Client: Which surface of the target does this antibody cover?

Consultant: A patch of strands, with neighboring loops and helices, on an Enterococcus DUF3343 domain-containing protein. All structures and binding outcomes here are computed predictions, not measurements.

Client: Here is the target: MQTYGVALFYSTREAMKAEEIAKEAQLAVRIIPTPEKIHASCGFSLKYPLKEEEALMSLLTAAEIASEGFYHAAQEGLKTNYILVQKG

And the starting Fv: VH: EVQLVQSGAEVKKPGASVKVSCKASGYTLTDNDMHWVRQAPGQGLEWIGYIYPSTGSTTYRRKFQGRVTMTADTSTSTVYMELSSLRSEDTAVYYCARAEDFSYAADYWGQGTLVTVSS VL: DVQVTQSPSSLSASVGDRVTITCRSSQSLLRGSGDNFLSWYLHKPGKAPQLLIYEASKRASGVPDRFSGSGSGTDFTLTISSLQPEDFATYYCQQFYNYRWTFGQGTKVEIK

Modelled complex:
Amino acid sequence: MQTYGVALFYSTREAMKAEEIAKEAQLAVRIIPTPEKIHASCGFSLKYPLKEEEALMSLLTAAEIASEGFYHAAQEGLKTNYILVQKG
Amino acid sequence: EVQLVQSGAEVKKPGASVKVSCKASGYTLTDNDMHWVRQAPGQGLEWIGYIYPSTGSTTYRRKFQGRVTMTADTSTSTVYMELSSLRSEDTAVYYCARAEDFSYAADYWGQGTLVTVSS
Amino acid sequence: DVQVTQSPSSLSASVGDRVTITCRSSQSLLRGSGDNFLSWYLHKPGKAPQLLIYEASKRASGVPDRFSGSGSGTDFTLTISSLQPEDFATYYCQQFYNYRWTFGQGTKVEIK
Repeated sequence: MQTYGVALFYSTREAMKAEEIAKEAQLAVRIIPTPEKIHASCGFSLKYPLKEEEALMSLLTAAEIASEGFYHAAQEGLKTNYILVQKG
Repeated sequence: EVQLVQSGAEVKKPGASVKVSCKASGYTLTDNDMHWVRQAPGQGLEWIGYIYPSTGSTTYRRKFQGRVTMTADTSTSTVYMELSSLRSEDTAVYYCARAEDFSYAADYWGQGTLVTVSS
Repeated sequence: DVQVTQSPSSLSASVGDRVTITCRSSQSLLRGSGDNFLSWYLHKPGKAPQLLIYEASKRASGVPDRFSGSGSGTDFTLTISSLQPEDFATYYCQQFYNYRWTFGQGTKVEIK
């Protein structure tokens, strides 16, 4: 079973900017298509390791990038479940 | 179990192109980057580039830019690397390698494909 | 461009010896989590490389505990505490920086 975070954004521009600054800060992030099970304004989200969640949230706040929310994902085989952990 | 199975050995003449395939099983191809690495005789491991199959995004080492093209076919769970304008120094064993999420270490490797470029 | 330098280029050792191999990066590989973007591989002729250590110090699944990794930032070490016959191989460090992989030039561990 694999666990990770999914950060949501209000637009593709914000998601791409978030990825850019997170990678510049050496965070292990990746743009993914927003999971079908998650209702979101934008079709792209940021996948990140849970142990870097606090660093990612702090970085986004400092850069004034608004998140639409944060989910925790639990993936087992081809099934993934999502739990909302912070609304934006 | 994750497996990466590559196409067979190739013999090419200078100036030709080669396309090596890497078929993935045991995971969803679009979840991870797939890298290509080669080793020429008597040399170390040399990174060529990667593709992210979910988006088709690629990054190539500068020395290969313009000669390499990486593609993915998600319906067959296969990635491809094509190297054009072959030279004798491109003789090498070519590997596909999956990057593990978040560590970006190469956790699974294909068995390698020998490409020989000779006149 | 981030450079990575591995030393020594080769060494001769006997079964049972402690072996150390170093890897130095021109840029910090430290992540926001405190882990590092640095891995170690074992490579034997005719076989695919095998991941030994990821995130500088974590053993990959199935890797014996005689292999250990240490270091942070720019300086890293692979240690084999008691060399076994199957450990004679070439070892590579590998860094991830700015979306690129870079391998060290390799360390060949040979039978004395």

Consultant: HC and LC mark the antibody's heavy and light chains, and residues with neither label are the target's. Numbering is sequential along each chain.

Client: What does HC F102M, in CDR-H3, do?

Consultant: It scores below the start. HC Phe102 nestles among Tyr4, Ala28, Lys47, Tyr48 and Pro49, while the methionine variant has no reliable placement. A flexible chain probably replaces that flat ring poorly.

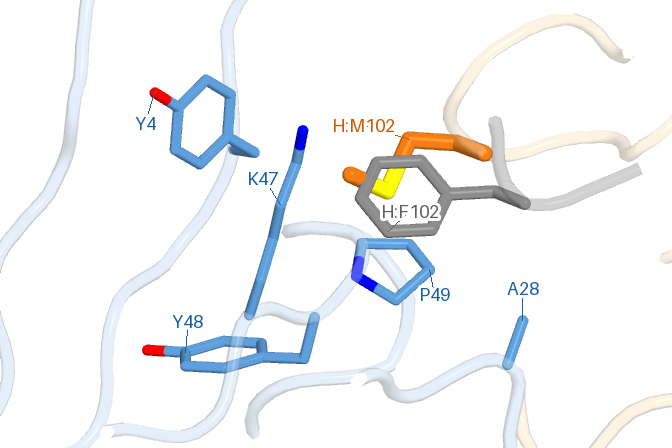
HC F102M near Tyr4, Lys47, Tyr48 and Pro49, with the old side chain gray, the new orange and target residues blue. Throughout, dashed lines are the polar contacts of just the one model drawn; the text counts only contacts that most of the models share.

Client: And LC R31N, in CDR-L1?

Consultant: This also scores below the start. LC Arg31 forms a salt bridge with Glu52, which short, neutral asparagine cannot do. That may explain the drop, though the new complex is too uncertain to read.

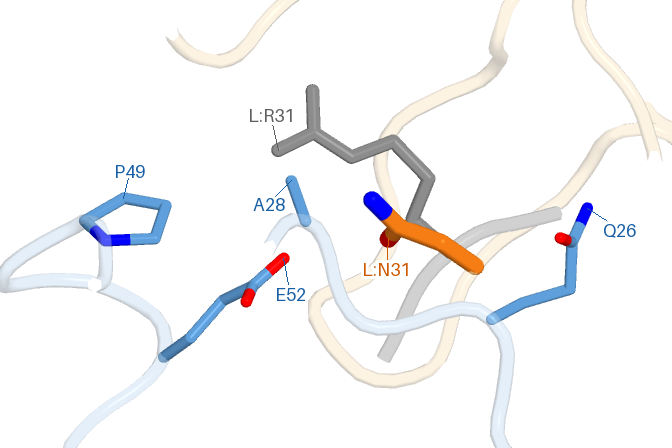
LC R31N near Gln26, Ala28, Pro49 and Glu52.

Client: What about HC S54V, in CDR-H2?

Consultant: It scores above the start and is carried forward. Serine only grazes Pro33, whereas valine rests against it, suggesting that this spot suits a nonpolar group. HC Tyr52 also gains contact with Ile31, although LC Glu55 loses its salt bridge to Lys51.

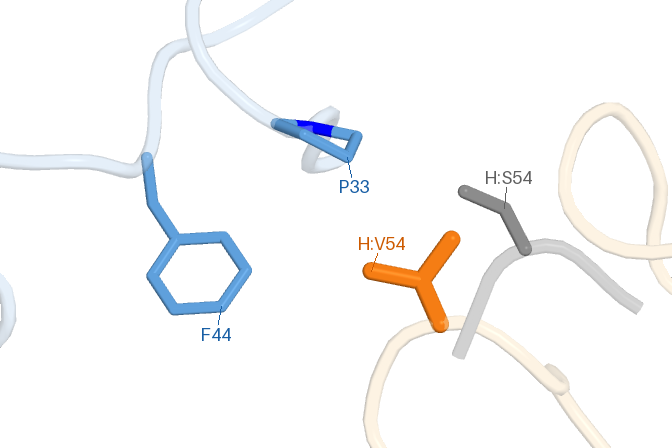
HC S54V beside Pro33 and Phe44.

Client: How does HC F102Y fare?

Consultant: Far below the best design so far. Tyrosine adds only a hydroxyl, yet the antibody can no longer be placed with confidence. The site around Tyr4 and Tyr48 may lack room or a partner for that polar group.

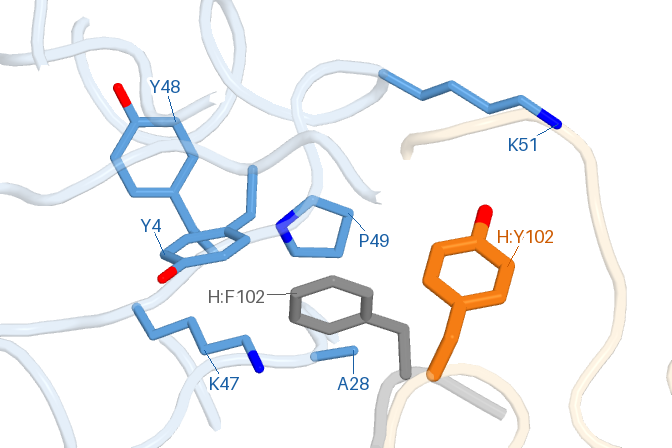
HC F102Y with Tyr4, Lys47, Tyr48 and Pro49.

Client: And HC F102V?

Consultant: That variant scores far below the best design so far, with no dependable structure to inspect. Short, branched valine presumably cannot span the surface that the ring covers.

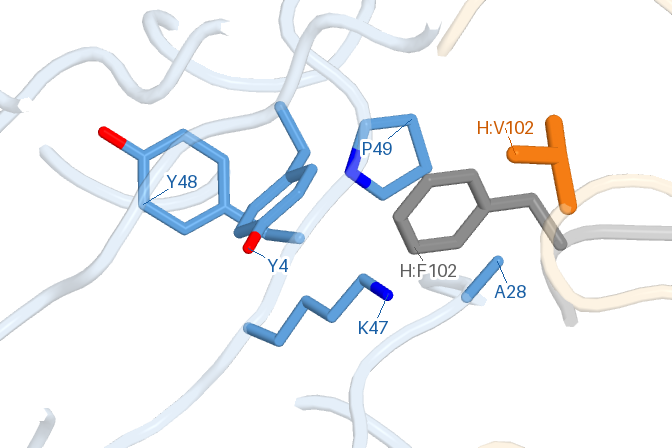
HC F102V with Tyr4, Ala28, Lys47, Tyr48 and Pro49.

Client: What happens with HC Y52D, in CDR-H2?

Consultant: It scores above the best design so far and is kept. Tyrosine lies against Arg30 and Ile31 and hydrogen-bonds to the Ile31 backbone. Aspartate instead forms a salt bridge with Arg30, which apparently outweighs having negative Glu19 nearby.

The surroundings shift too. HC Thr30 and HC Asp31 gain backbone hydrogen bonds to Arg30, and HC Val54 reaches Ile31. Meanwhile HC Asp101 loses its bridge to Arg30, and LC Ser33 its packing against Glu52.

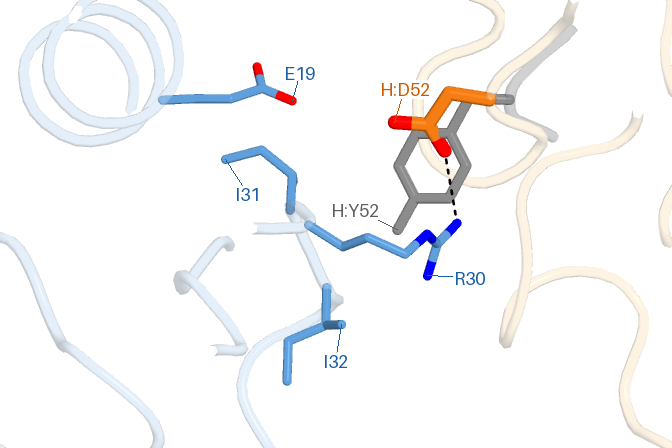
HC Y52D among Glu19, Arg30, Ile31 and Ile32.

Client: What about LC F37S, in CDR-L1?

Consultant: It scores about level with the best design so far and is not adopted. The ring's contacts with Gln26 and Ala28 disappear, as do the LC Arg31 bridge to Glu52 and the backbone hydrogen bonds from LC Phe96 and LC Asn98 to Gln26. LC Asn98 gains a different hydrogen bond to Gln26, but the contacts do not really explain why so much loss is tolerated.

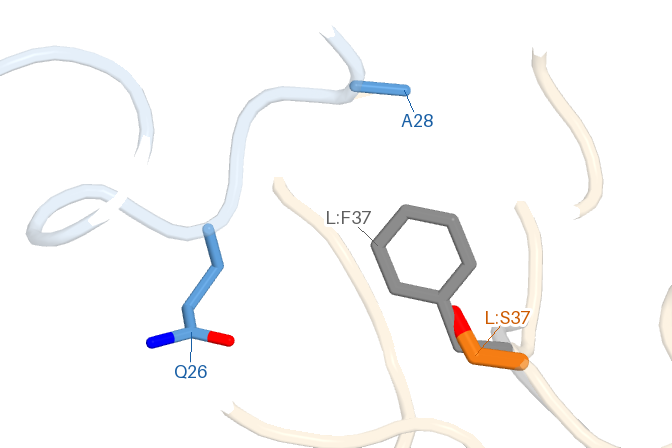
LC F37S beside Gln26 and Ala28.

Client: And LC D35A, in the same loop?

Consultant: This scores below the best design so far. Alanine gives up the aspartate's salt bridge to Lys51 and finds no stable contact. LC Arg31 also parts from Glu52, and LC Phe37 from Gln26. LC Asn98 gains a hydrogen bond to Gln26, and LC Lys58 no longer sits near like-charged Lys51, but these seemingly fail to compensate.

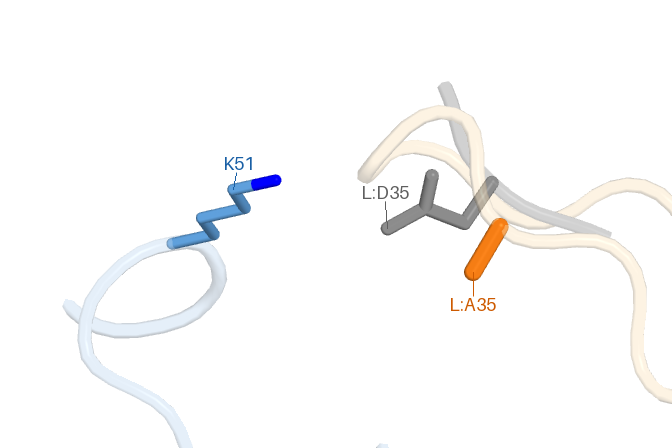
LC D35A beside Lys51.

Client: How does HC F102Y do with HC Asp52 present?

Consultant: Again it scores far below the best design so far. Phenylalanine touches Tyr4, Lys47, Tyr48 and Pro49, while tyrosine retains only Pro49. That supports the idea that the hydroxyl keeps the ring from settling in.

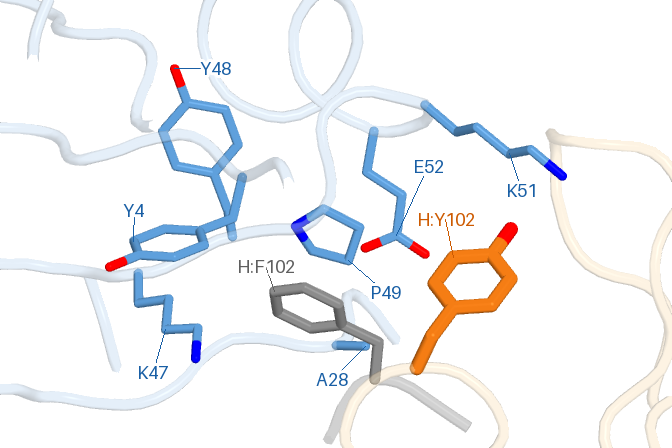
HC F102Y near Tyr4, Lys47, Tyr48, Pro49 and Glu52.

Client: What does HC V54L do?

Consultant: Leucine scores above valine and is carried forward. Both contact Ile31, Ile32, Pro33 and Phe44, so no new partner explains the gain. The longer side chain may simply fill this hydrophobic patch more fully.

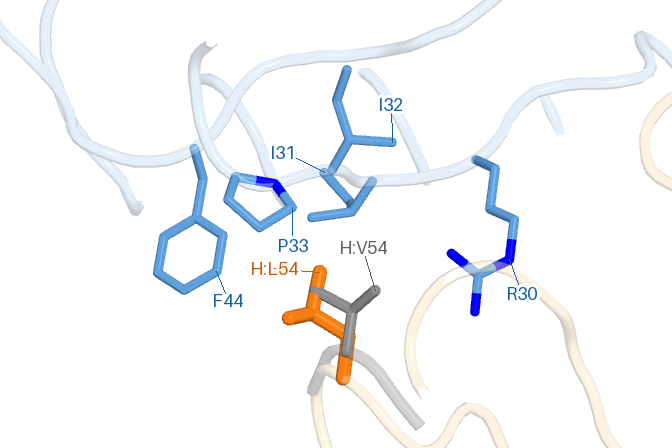
HC V54L with Ile31, Ile32, Pro33 and Phe44.

Client: And LC R31K?

Consultant: It scores below the best design so far. Lysine keeps the charge but loses the salt bridge, merely brushing Gln26, Ala28 and Glu52. Taken with the asparagine variant, this suggests that arginine's reach and broad guanidinium group matter.

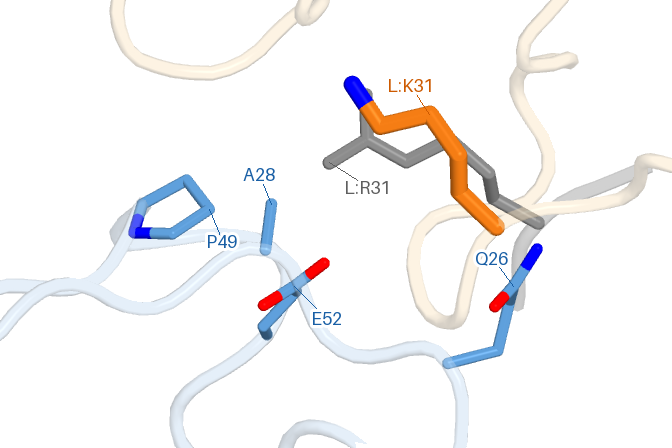
LC R31K near Gln26, Ala28, Pro49 and Glu52.

Client: What about HC N32S, in CDR-H1?

Consultant: The variant scores roughly even with the best design so far, so asparagine stays. A backbone hydrogen bond to Arg30 gives way to a glancing contact, perhaps at little cost because Arg30 has other partners.

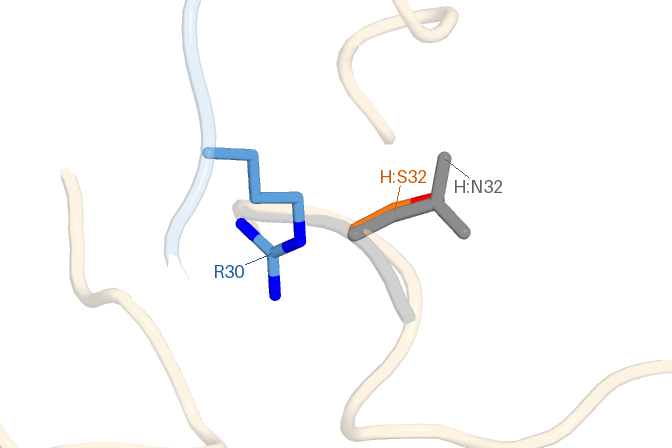
HC N32S beside Arg30.

Client: How does LC G32V, in CDR-L1, fare?

Consultant: It scores above the best design so far and is kept. Glycine has no lasting contact with the target, whereas valine leans on Leu27, Glu52 and Ala55. The gain probably comes from burying surface that was unused.

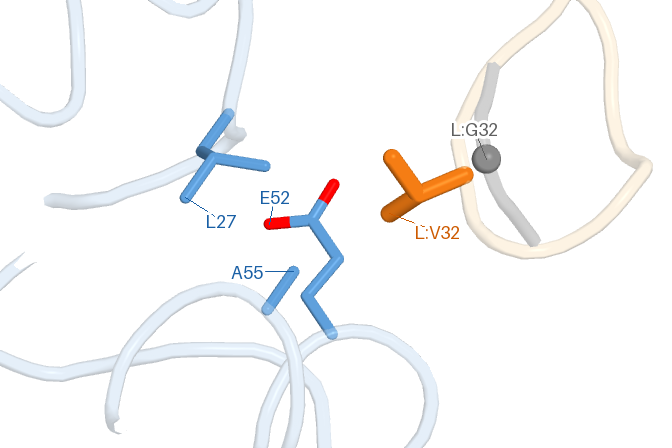
LC G32V among Leu27, Glu52 and Ala55.

Client: And HC Y104F, in CDR-H3?

Consultant: It scores on a par with the best design so far, and tyrosine stays. The ring still covers Ala28, so the lost hydrogen bond to the Val29 backbone appears dispensable. HC Phe102 also trades its contact with Tyr4 for one with Ala28.

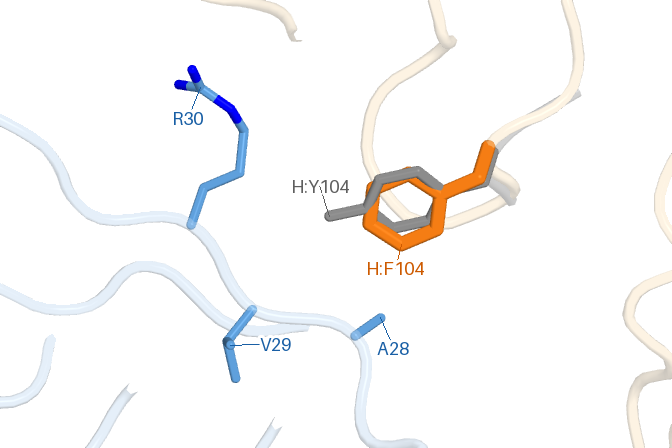
HC Y104F near Ala28, Val29 and Arg30.

Client: What does LC N98S, in CDR-L3, do?

Consultant: It scores about the same as the best design so far and is left out. Either residue makes a backbone hydrogen bond to Gln26, which may be why the side chain matters little. LC Lys58 also ends up clear of Lys51, with no evident benefit.

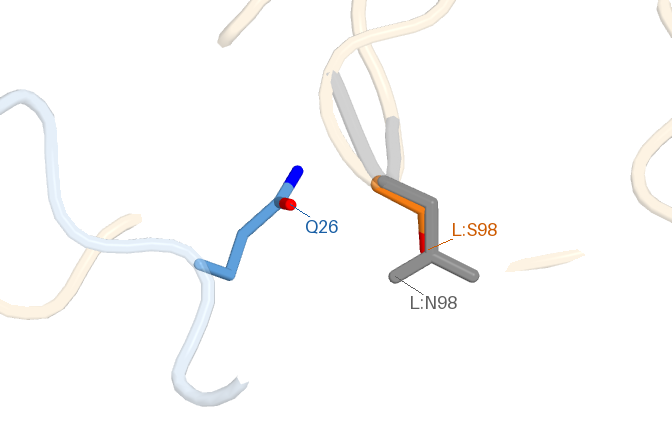
LC N98S beside Gln26.

Client: Which design ranks highest overall?

Consultant: The one carrying HC Y52D, HC S54L and LC G32V. It scores far above the start, and its interface is predicted with confidence.

Its sequence is: VH: EVQLVQSGAEVKKPGASVKVSCKASGYTLTDNDMHWVRQAPGQGLEWIGYIDPLTGSTTYRRKFQGRVTMTADTSTSTVYMELSSLRSEDTAVYYCARAEDFSYAADYWGQGTLVTVSS VL: DVQVTQSPSSLSASVGDRVTITCRSSQSLLRVSGDNFLSWYLHKPGKAPQLLIYEASKRASGVPDRFSGSGSGTDFTLTISSLQPEDFATYYCQQFYNYRWTFGQGTKVEIK

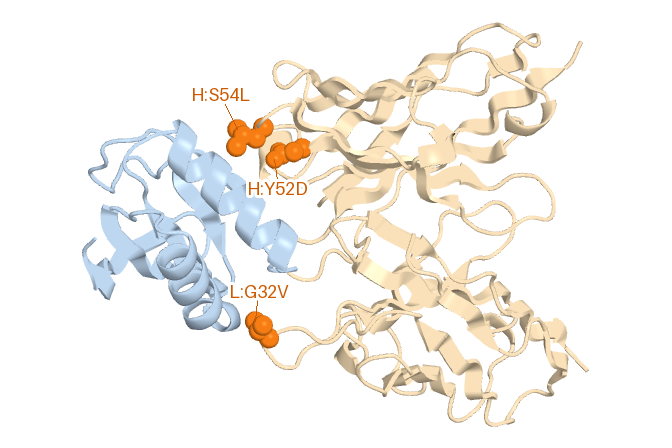
The final complex, with the target pale blue, the antibody pale orange and side chains that differ from the start as orange spheres.

Client: So what does this target want from a binder?

Consultant: The predictions favor well-fitted nonpolar side chains at three places: phenylalanine at HC 102 against Tyr4, Lys47, Tyr48 and Pro49; leucine at HC 54 against Ile31, Ile32, Pro33 and Phe44; and valine at LC 32 against Leu27, Glu52 and Ala55.

Around these they favor complementary charges: HC Asp52 for Arg30, LC Asp35 for Lys51 and LC Arg31 for Glu52. HC Asp33 and HC Asp101 also pair with Arg30 and Lys47 respectively, though no variant tests them. HC 32, HC 104, LC 37 and LC 98 each tolerate the one substitution tried.

For predicted binding, avoid tyrosine, valine or methionine at HC 102, lysine or asparagine at LC 31, and alanine at LC 35. Even a conservative change can be costly where the fit appears to depend on a side chain's exact shape.